Nanobody substitutions against the PH domain of human ORP9

The binder, a nanobody, covered a protruding loop of the target and the strand surface beside it, where exposed valine, methionine and tryptophan side chains lay among polar and charged groups. The target was the PH domain of human oxysterol-binding protein-related protein 9 (ORP9). All structures and outcomes here were computed, and none was confirmed by experiment.

Target sequence: ASIMEGPLSKWTNVMKGWQYRWFVLDYNAGLLSYYTSKDKMMRGSRRGCVRLRGAVIGIDDEDDSTFTITVDQKTFHFQARDADEREKWIHALEETIL

Starting nanobody: QVQLQESGGGLVQAGGSLRLSCAASGTSIINYVAGWYRQAPGKERELVASITPGGSTDYADSVKGRFTISRDNAKNTVYLQMNSLKPEDTAVYYCAVARAAYRDSPRGKKYWGQGTQVTVSS

Predicted complex (target, then binder):
């Protein structure tokens, strides 16, 4: 398949915390897009995106459900439902970056 | 370590106004992001308003135009002016602060007050 999609939480800021988003990874475009819900994704109402060219994936030793993407000296923080879901996302992202 | 003390809550009729204060001690909060949250019975705590050290503000849609967050760094205090109050504004209101330098990191620590009750009668 040319895309992967599903829910993750994204860190927005210390006051708002983790916010649920629906993510769409486009393997061919190297683009990770996110929407406030799956319904918003179906309507094409995108909340934001991350271009993955040159991105680096990071993990937290103390939390097996979180990971980061660093690109252009900016770090985005994500939280999956569990460690298995994190692994799926990391694997897909690494394939896309390669 | 930061300690926060809220005051100014109480009972008020719909359409009325209240001003909440959050006095900080233990350290200056000049370089902190500050915010007010509220929690009604049976509901999750929600962010109502926030203010950065530079004075940028953000508000929940439900309170825009009615509530104003402000800060007085000389008094180490954050305020919430609540106008045109509605019964649905009834909640315990909590003040919170976090260092601005850690705003974009989930590892930043947030410090909380104990809360002050606001009750808006119809």
């Amino acid at each position: 398949a040319s895309i992967m999609e599903g829910p993750l939480s994204k860190w927005t800021n210390v006051m708002k915390g983790w916010q649920y988003r629906w993510f769409v990874l486009d393997y061919n475009a190297g683009l990770l897009s996110y929407y406030t819900s799956k319904d918003k994704m179906m309507r094409g109402s995108r909340r934001g995106c991350v271009r993955l060219r040159g991105a680096v994936i990071g993990i937290d030793d103390e939390d097996d459900s979180t990971f980061t993407i660093t690109v252009d000296q900016k770090t985005f923080h994500f939280q999956a439902r569990d460690a298995d879901e994190r692994e799926k996302w990391i694997h897909a992202l690494e394939e896309t970056i390669l | 370590q930061v300690q926060l003390q809220e005051s100014g809550g109480g009972l008020v009729q719909a359409g009325g106004s209240l001003r909440l204060s959050c006095a900080a001690s233990g350290t200056s909060i000049i370089n902190y992001v500050a915010g007010w949250y509220r929690q009604a019975p049976g509901k999750e705590r929600e962010l109502v308003a926030s203010i950065t050290p530079g004075g940028s503000t953000d508000y929940a849609d439900s309170v825009k135009g009615r509530f104003t967050i402000s800060r007085d760094n000389a008094k180490n205090t954050v305020y919430l002016q609540m106008n045109s109050l509605k019964p649905e504004d009834t909640a315990v209101y909590y003040c919170a602060v976090a260092r601005a330098a850690y705003r974009d990191s989930p590892r930043g620590k947030k410090y909380w007050g104990q809360g002050t009750q606001v009750t808006v009668s119809s």

Numbering runs sequentially along each chain and follows no antibody scheme. In the starting model, the target's M15 lay against nanobody V33 in CDR1 and framework residues Y37 and L47, while the target's K16 formed a salt bridge with D58 in CDR2. CDR3 reached the target's W11, N13, V14, W18, D60 and H77. Each candidate was built on the best design so far, the incumbent, and compared with it.

Candidate 1. R103D/D104N/R107K, all in CDR3, outperformed the starting design in silico. Like the arginine before it, D103 packed on the target's N13 and used its backbone to hydrogen-bond with W11 and V14. It also added a hydrogen bond to the V14 backbone, which suits a short side chain able to accept one. N104 made only glancing contact, K107 preserved the salt bridge to the target's D60, and nanobody S50 now packed on the target's M15. The individual contributions could not be separated here, and all three substitutions were carried forward.

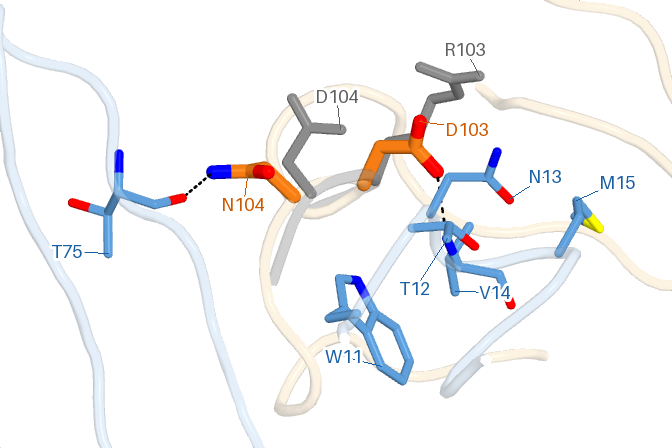
R103D and D104N near target residues W11, N13, V14 and T75, with old side chains in gray, new ones in orange and the target's residues in blue. In every panel, a dashed line is a polar contact in that particular model; only those that persist from model to model count as bonds in the text.

Candidate 2. With G108A in CDR3, predicted affinity increased. Both glycine and alanine only grazed the target's V14, so direct contact did not explain the gain. Alanine allows fewer backbone conformations and may have steadied the loop. In this design's model, nanobody N104 hydrogen-bonded to the backbone of the target's T75 and, through its own backbone, to H77. The candidate became the incumbent.

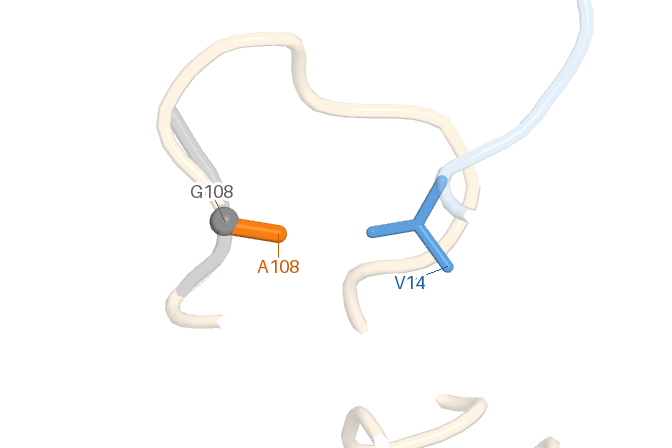
G108A beside the target's V14.

Candidate 3. D103T/N104L in CDR3 was predicted to be very harmful. Threonine kept the hydrogen bonds to the target's W11 and V14, but packed on V14 instead of N13. Leucine, whose side chain cannot hydrogen-bond, lost both links to the target's T75 and H77. Their loss was a plausible cause, although either substitution could have contributed. New packing of nanobody A108 and K110 on V14 did not compensate, and the incumbent stayed.

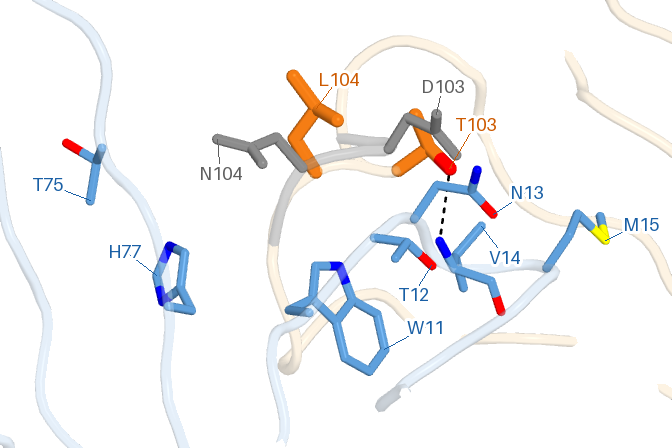
D103T and N104L with the target's W11, N13, V14, T75 and H77.

Candidate 4. Y102L, also in CDR3, was predicted to be harmless, performing about as well as the incumbent. Neither side chain had a steady contact with the target, which probably explained why the aromatic ring was dispensable. The substitution was not adopted.

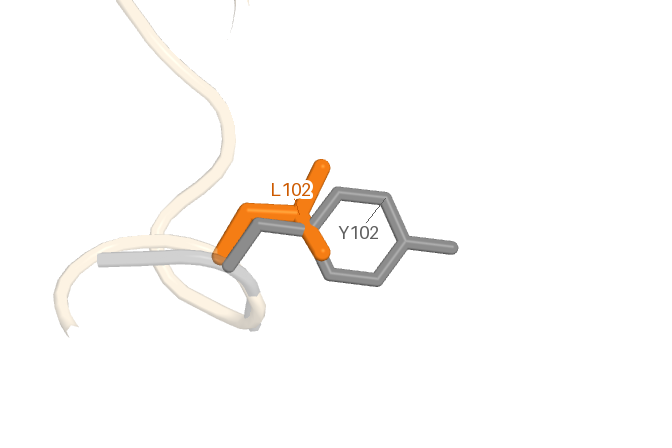
Y102L, with no target residue close enough to be drawn.

Candidate 5. S50A/D103Y, spanning CDR2 and CDR3, underperformed badly in silico. In the incumbent, S50 packed on the target's M15 and D103 held the loop at N13 and V14. The candidate could not be placed reliably on the target, so its new contacts were unknown. A tyrosine ring may have fitted poorly where aspartate lay against the target's backbone, but the loss of the serine hydroxyl was not tested separately. Neither change was kept.

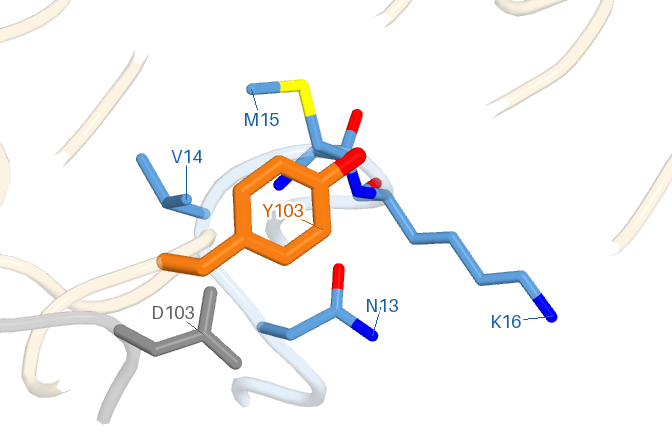
D103Y laid onto the earlier design's pose, near the target's N13, V14, M15 and K16.

Candidate 6. A34Y/S50I/D103M, with a substitution in each CDR, sharply decreased predicted affinity. No dependable binding pose emerged. Nanobody A34 had skimmed the target's M15 and S50 had packed on it, so larger residues may have crowded that site despite being hydrophobic. Methionine at 103 also lacked the carboxylate suited to the target's V14 backbone. The cause remained unresolved, and the incumbent stood.

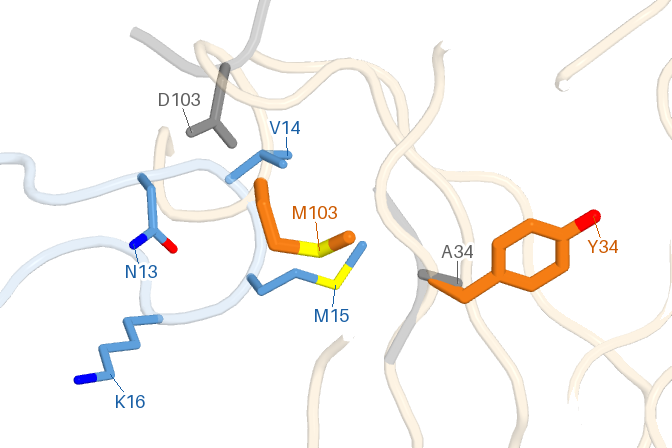
D103M and A34Y laid onto the earlier design's pose, with target residues N13 to K16.

Candidate 7. D103R, which restored the original CDR3 residue, was predicted to be harmful. Arginine retained its backbone hydrogen bonds to the target's W11 and V14 and packed on V14, as did nanobody A108. However, the additional bond to the V14 backbone and the packing on N13 disappeared, along with the bond from nanobody N104 to the target's H77. This single substitution showed that aspartate was preferred, probably because it both bonded to the target loop and helped position its neighbour. D103 was retained.

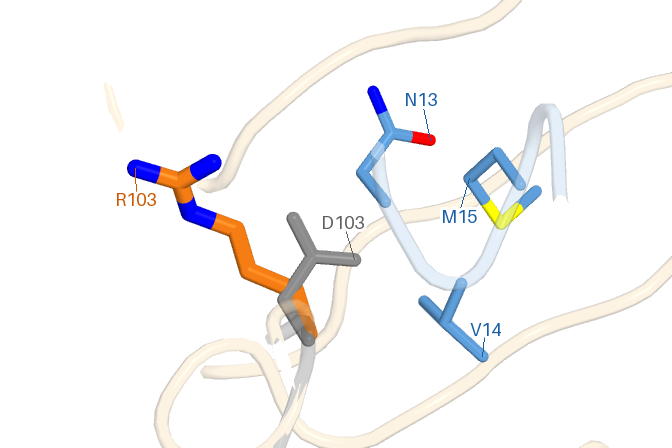
D103R beside the target's N13, V14 and M15.

Candidate 8. For S50L/V97G/P106E, in CDR2 and CDR3, predicted affinity decreased steeply, and the pose became uncertain. P106 had packed on the target's W11, W18 and H77, an aromatic patch well matched to proline's compact, nonpolar ring. A flexible, charged glutamate seemed a poor replacement. Yet S50 had also packed on the target's M15, with V97 at its fringe, so any of the changes could have mattered. All were discarded.

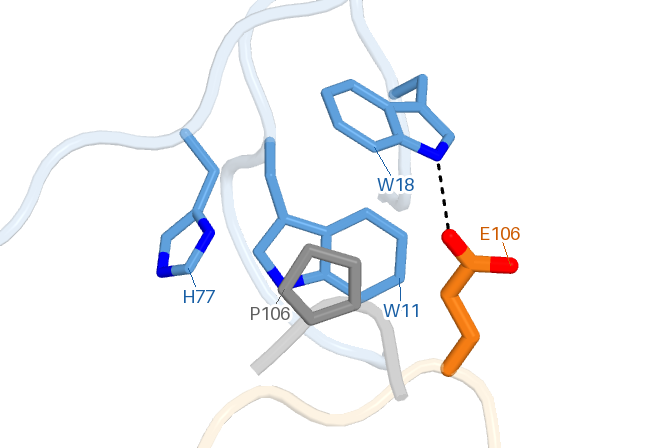
P106E with the target's W11, W18 and H77.

Candidate 9. G35S/P106I, in CDR1 and CDR3, fell far short of the incumbent in silico and gave no trustworthy pose. Isoleucine was nonpolar, but lacked the ring that had rested on the target's W11, W18 and H77 and restrained the nanobody's backbone. Serine added a side chain where glycine had just touched the target's M15. Either could have disturbed the fit, and neither was carried forward.

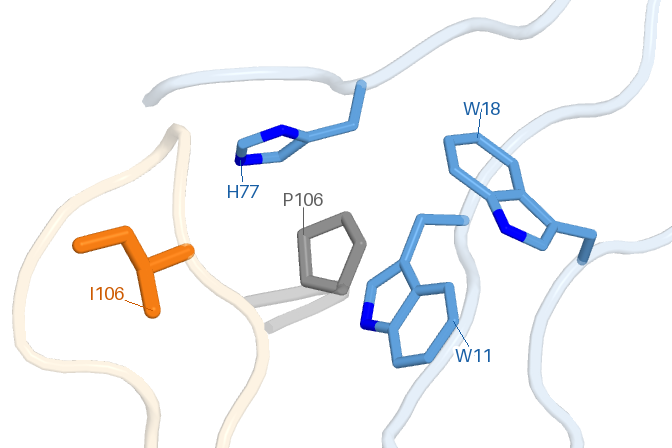
P106I laid onto the earlier design's pose, against the target's W11, W18 and H77.

Candidate 10. D103G/N104D/A108G, all in CDR3, was predicted to be strongly harmful. G103 kept only its backbone hydrogen bonds to the target's W11 and V14, losing the N13 packing and the additional V14 bond. D104 lost the links to the target's T75 and H77; unlike asparagine, a charged aspartate side chain cannot donate a hydrogen bond to a backbone carbonyl. G108 still brushed the target's V14, though the added glycines may have loosened the loop. The incumbent was unchanged.

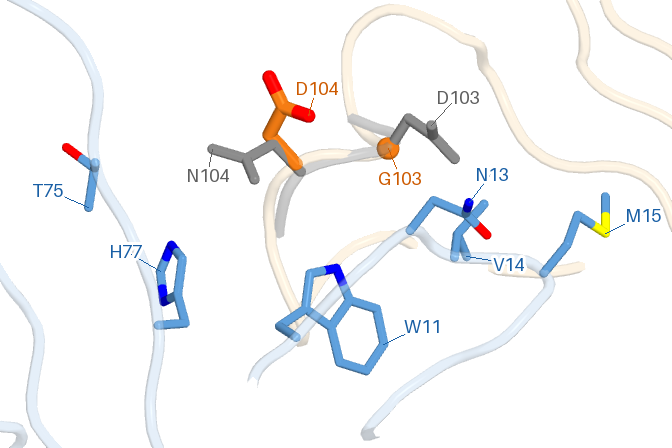
D103G and N104D among the target's W11, N13, V14, T75 and H77.

Candidate 11. G35L in CDR1 caused a large decrease in predicted affinity. Glycine had made only slight contact with the target's M15, yet leucine alone was enough to leave the complex without a reliable pose. The likely inference was that the absence of a side chain left room for the methionine or for the nanobody's own packing. G35 stayed.

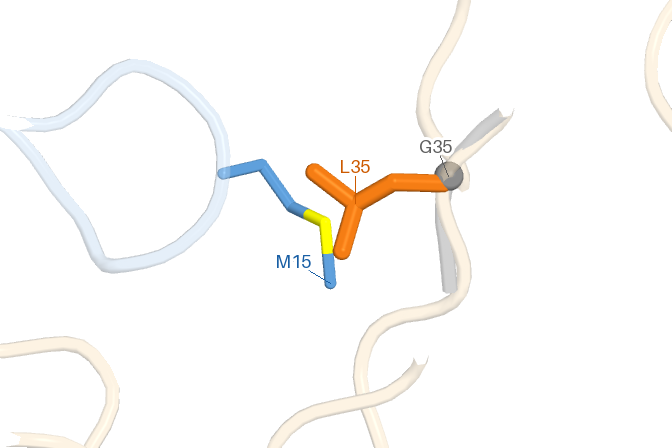
G35L laid onto the earlier design's pose, next to the target's M15.

Candidate 12. N104D/P106Y in CDR3 underperformed by a wide margin in silico. The pose was too uncertain to assign contacts. The substitutions removed both the amide suited to the target's T75 backbone and the proline that lay on W11, W18 and H77. Tyrosine can stack with aromatic residues, but offered no rescue in this combination, and the pair was dropped.

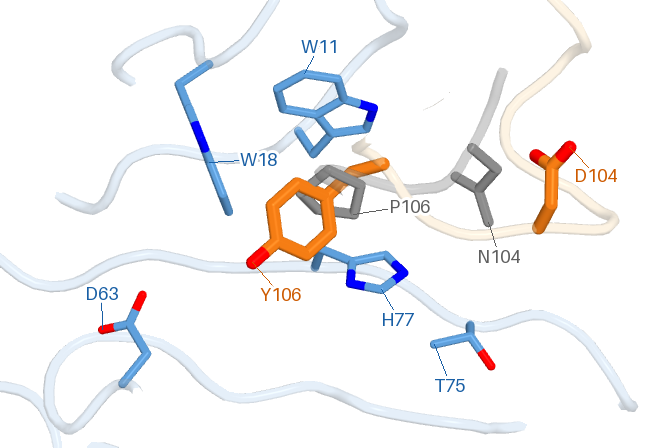
P106Y and N104D near the target's W11, W18, D63, T75 and H77.

Candidate 13. A34V/D103Y/P106T, in CDR1 and CDR3, was predicted to be severely harmful, with no credible placement on the target. It enlarged a residue near the target's M15, replaced the aspartate bonded to V14 and removed the proline from the aromatic patch. With so much altered at once, no single substitution could be blamed, and none was retained.

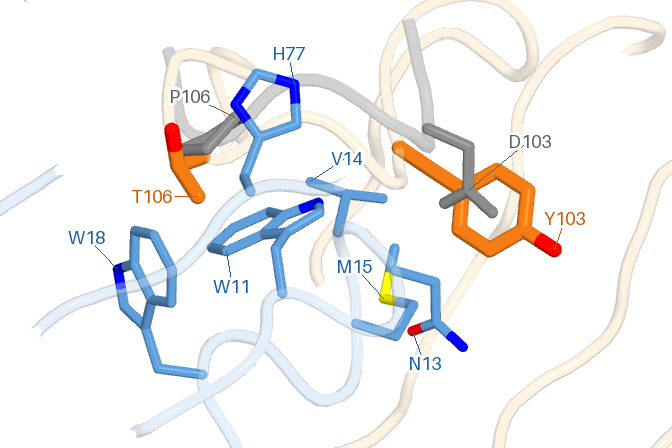
P106T and D103Y laid onto the earlier design's pose, with the target's W11, N13, V14, W18 and H77.

Candidate 14. Predicted affinity decreased greatly with A34M in CDR1. Alanine had been only marginally in contact with the target's M15, and the methionine variant found no convincing pose. Together with the tyrosine and valine candidates, this suggested little room at position 34, whether at the interface or within the nanobody's fold. Alanine remained.

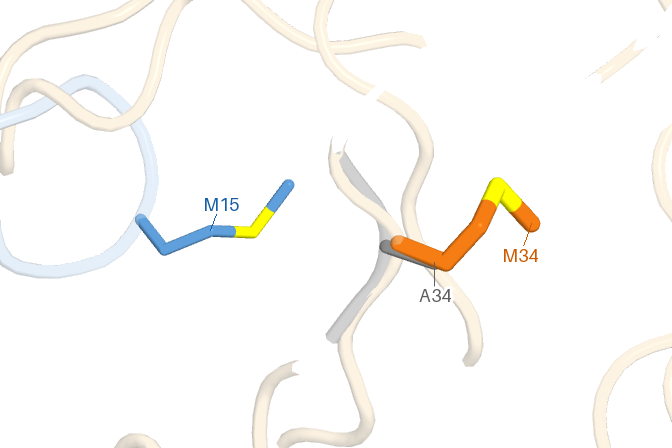
A34M laid onto the earlier design's pose, near the target's M15.

Candidate 15. D103G/S105T in CDR3 markedly underperformed the incumbent in silico. Glycine again gave up the packing on the target's N13 and the additional V14 bond, while T105 lightly touched W11 and H77. Nanobody N104, though unchanged, lost its bonds to the target's T75 and H77, hinting that they depended on the shape of the surrounding loop. Extra packing of nanobody A108 and K110 on V14 again failed to compensate, and both substitutions were set aside.

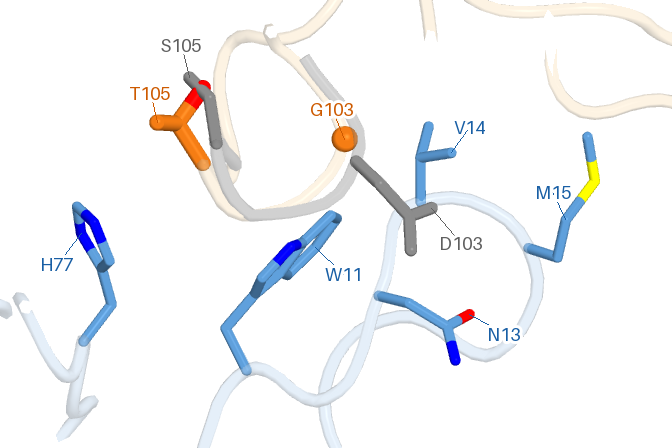
D103G and S105T with the target's W11, N13, V14 and H77.

Candidate 16. Y102L/S105D in CDR3 was predicted to be helpful, and this candidate became the incumbent. L102 had no steady target contact, and D105, like serine, only brushed the target's W11. Because Y102L alone had been neutral, S105D was the likelier source of the gain, alone or in concert with leucine. The contacts did not reveal why.

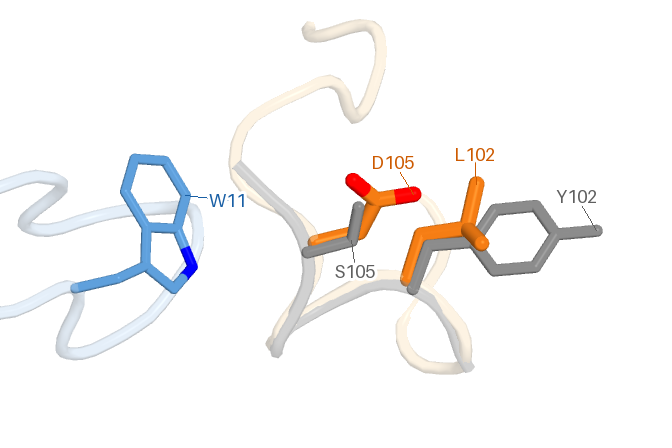
S105D and Y102L, with the target's W11.

The best design overall was candidate 16, carrying Y102L/R103D/D104N/S105D/R107K/G108A. It had a confidently modelled interface and far outperformed the starting nanobody in silico.

Final nanobody: QVQLQESGGGLVQAGGSLRLSCAASGTSIINYVAGWYRQAPGKERELVASITPGGSTDYADSVKGRFTISRDNAKNTVYLQMNSLKPEDTAVYYCAVARAALDNDPKAKKYWGQGTQVTVSS

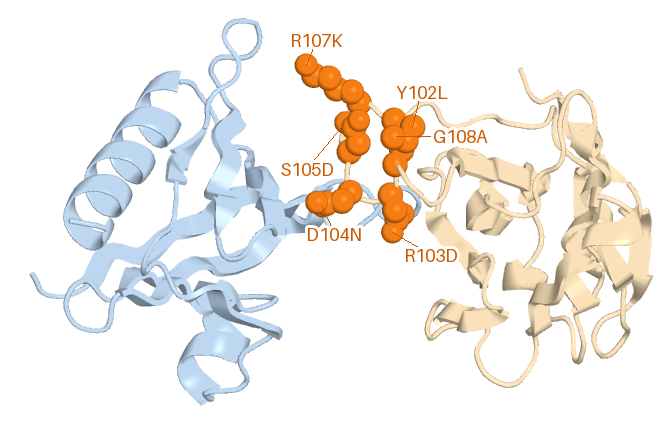
The whole final complex, with the target in pale blue, the binder in pale orange and side chains that differ from the start as orange spheres.

Against this target, the predictions favored a snug, largely nonpolar seat for its M15, formed by nanobody V33, Y37, L47, S50 and K110, with small residues at nearby positions 34 and 35. The target's V14 was held by packing from A98 and hydrogen bonds from D103 and K110, while its K16 and D60 paired with opposite charges at nanobody positions 58 and 107. Within CDR3, the predictions favored aspartate at 103, asparagine at 104 for the target's T75 and H77, and proline at 106 for its aromatic patch, although the last two were only ever replaced alongside other changes. Alanine at 108 and probably aspartate at 105 helped despite little direct contact, and position 102 accepted tyrosine or leucine. The predictions disfavored added bulk at 34 or 35, replacement of D103 or P106, and trading the CDR3 hydrogen bonds for more packing on the target's V14.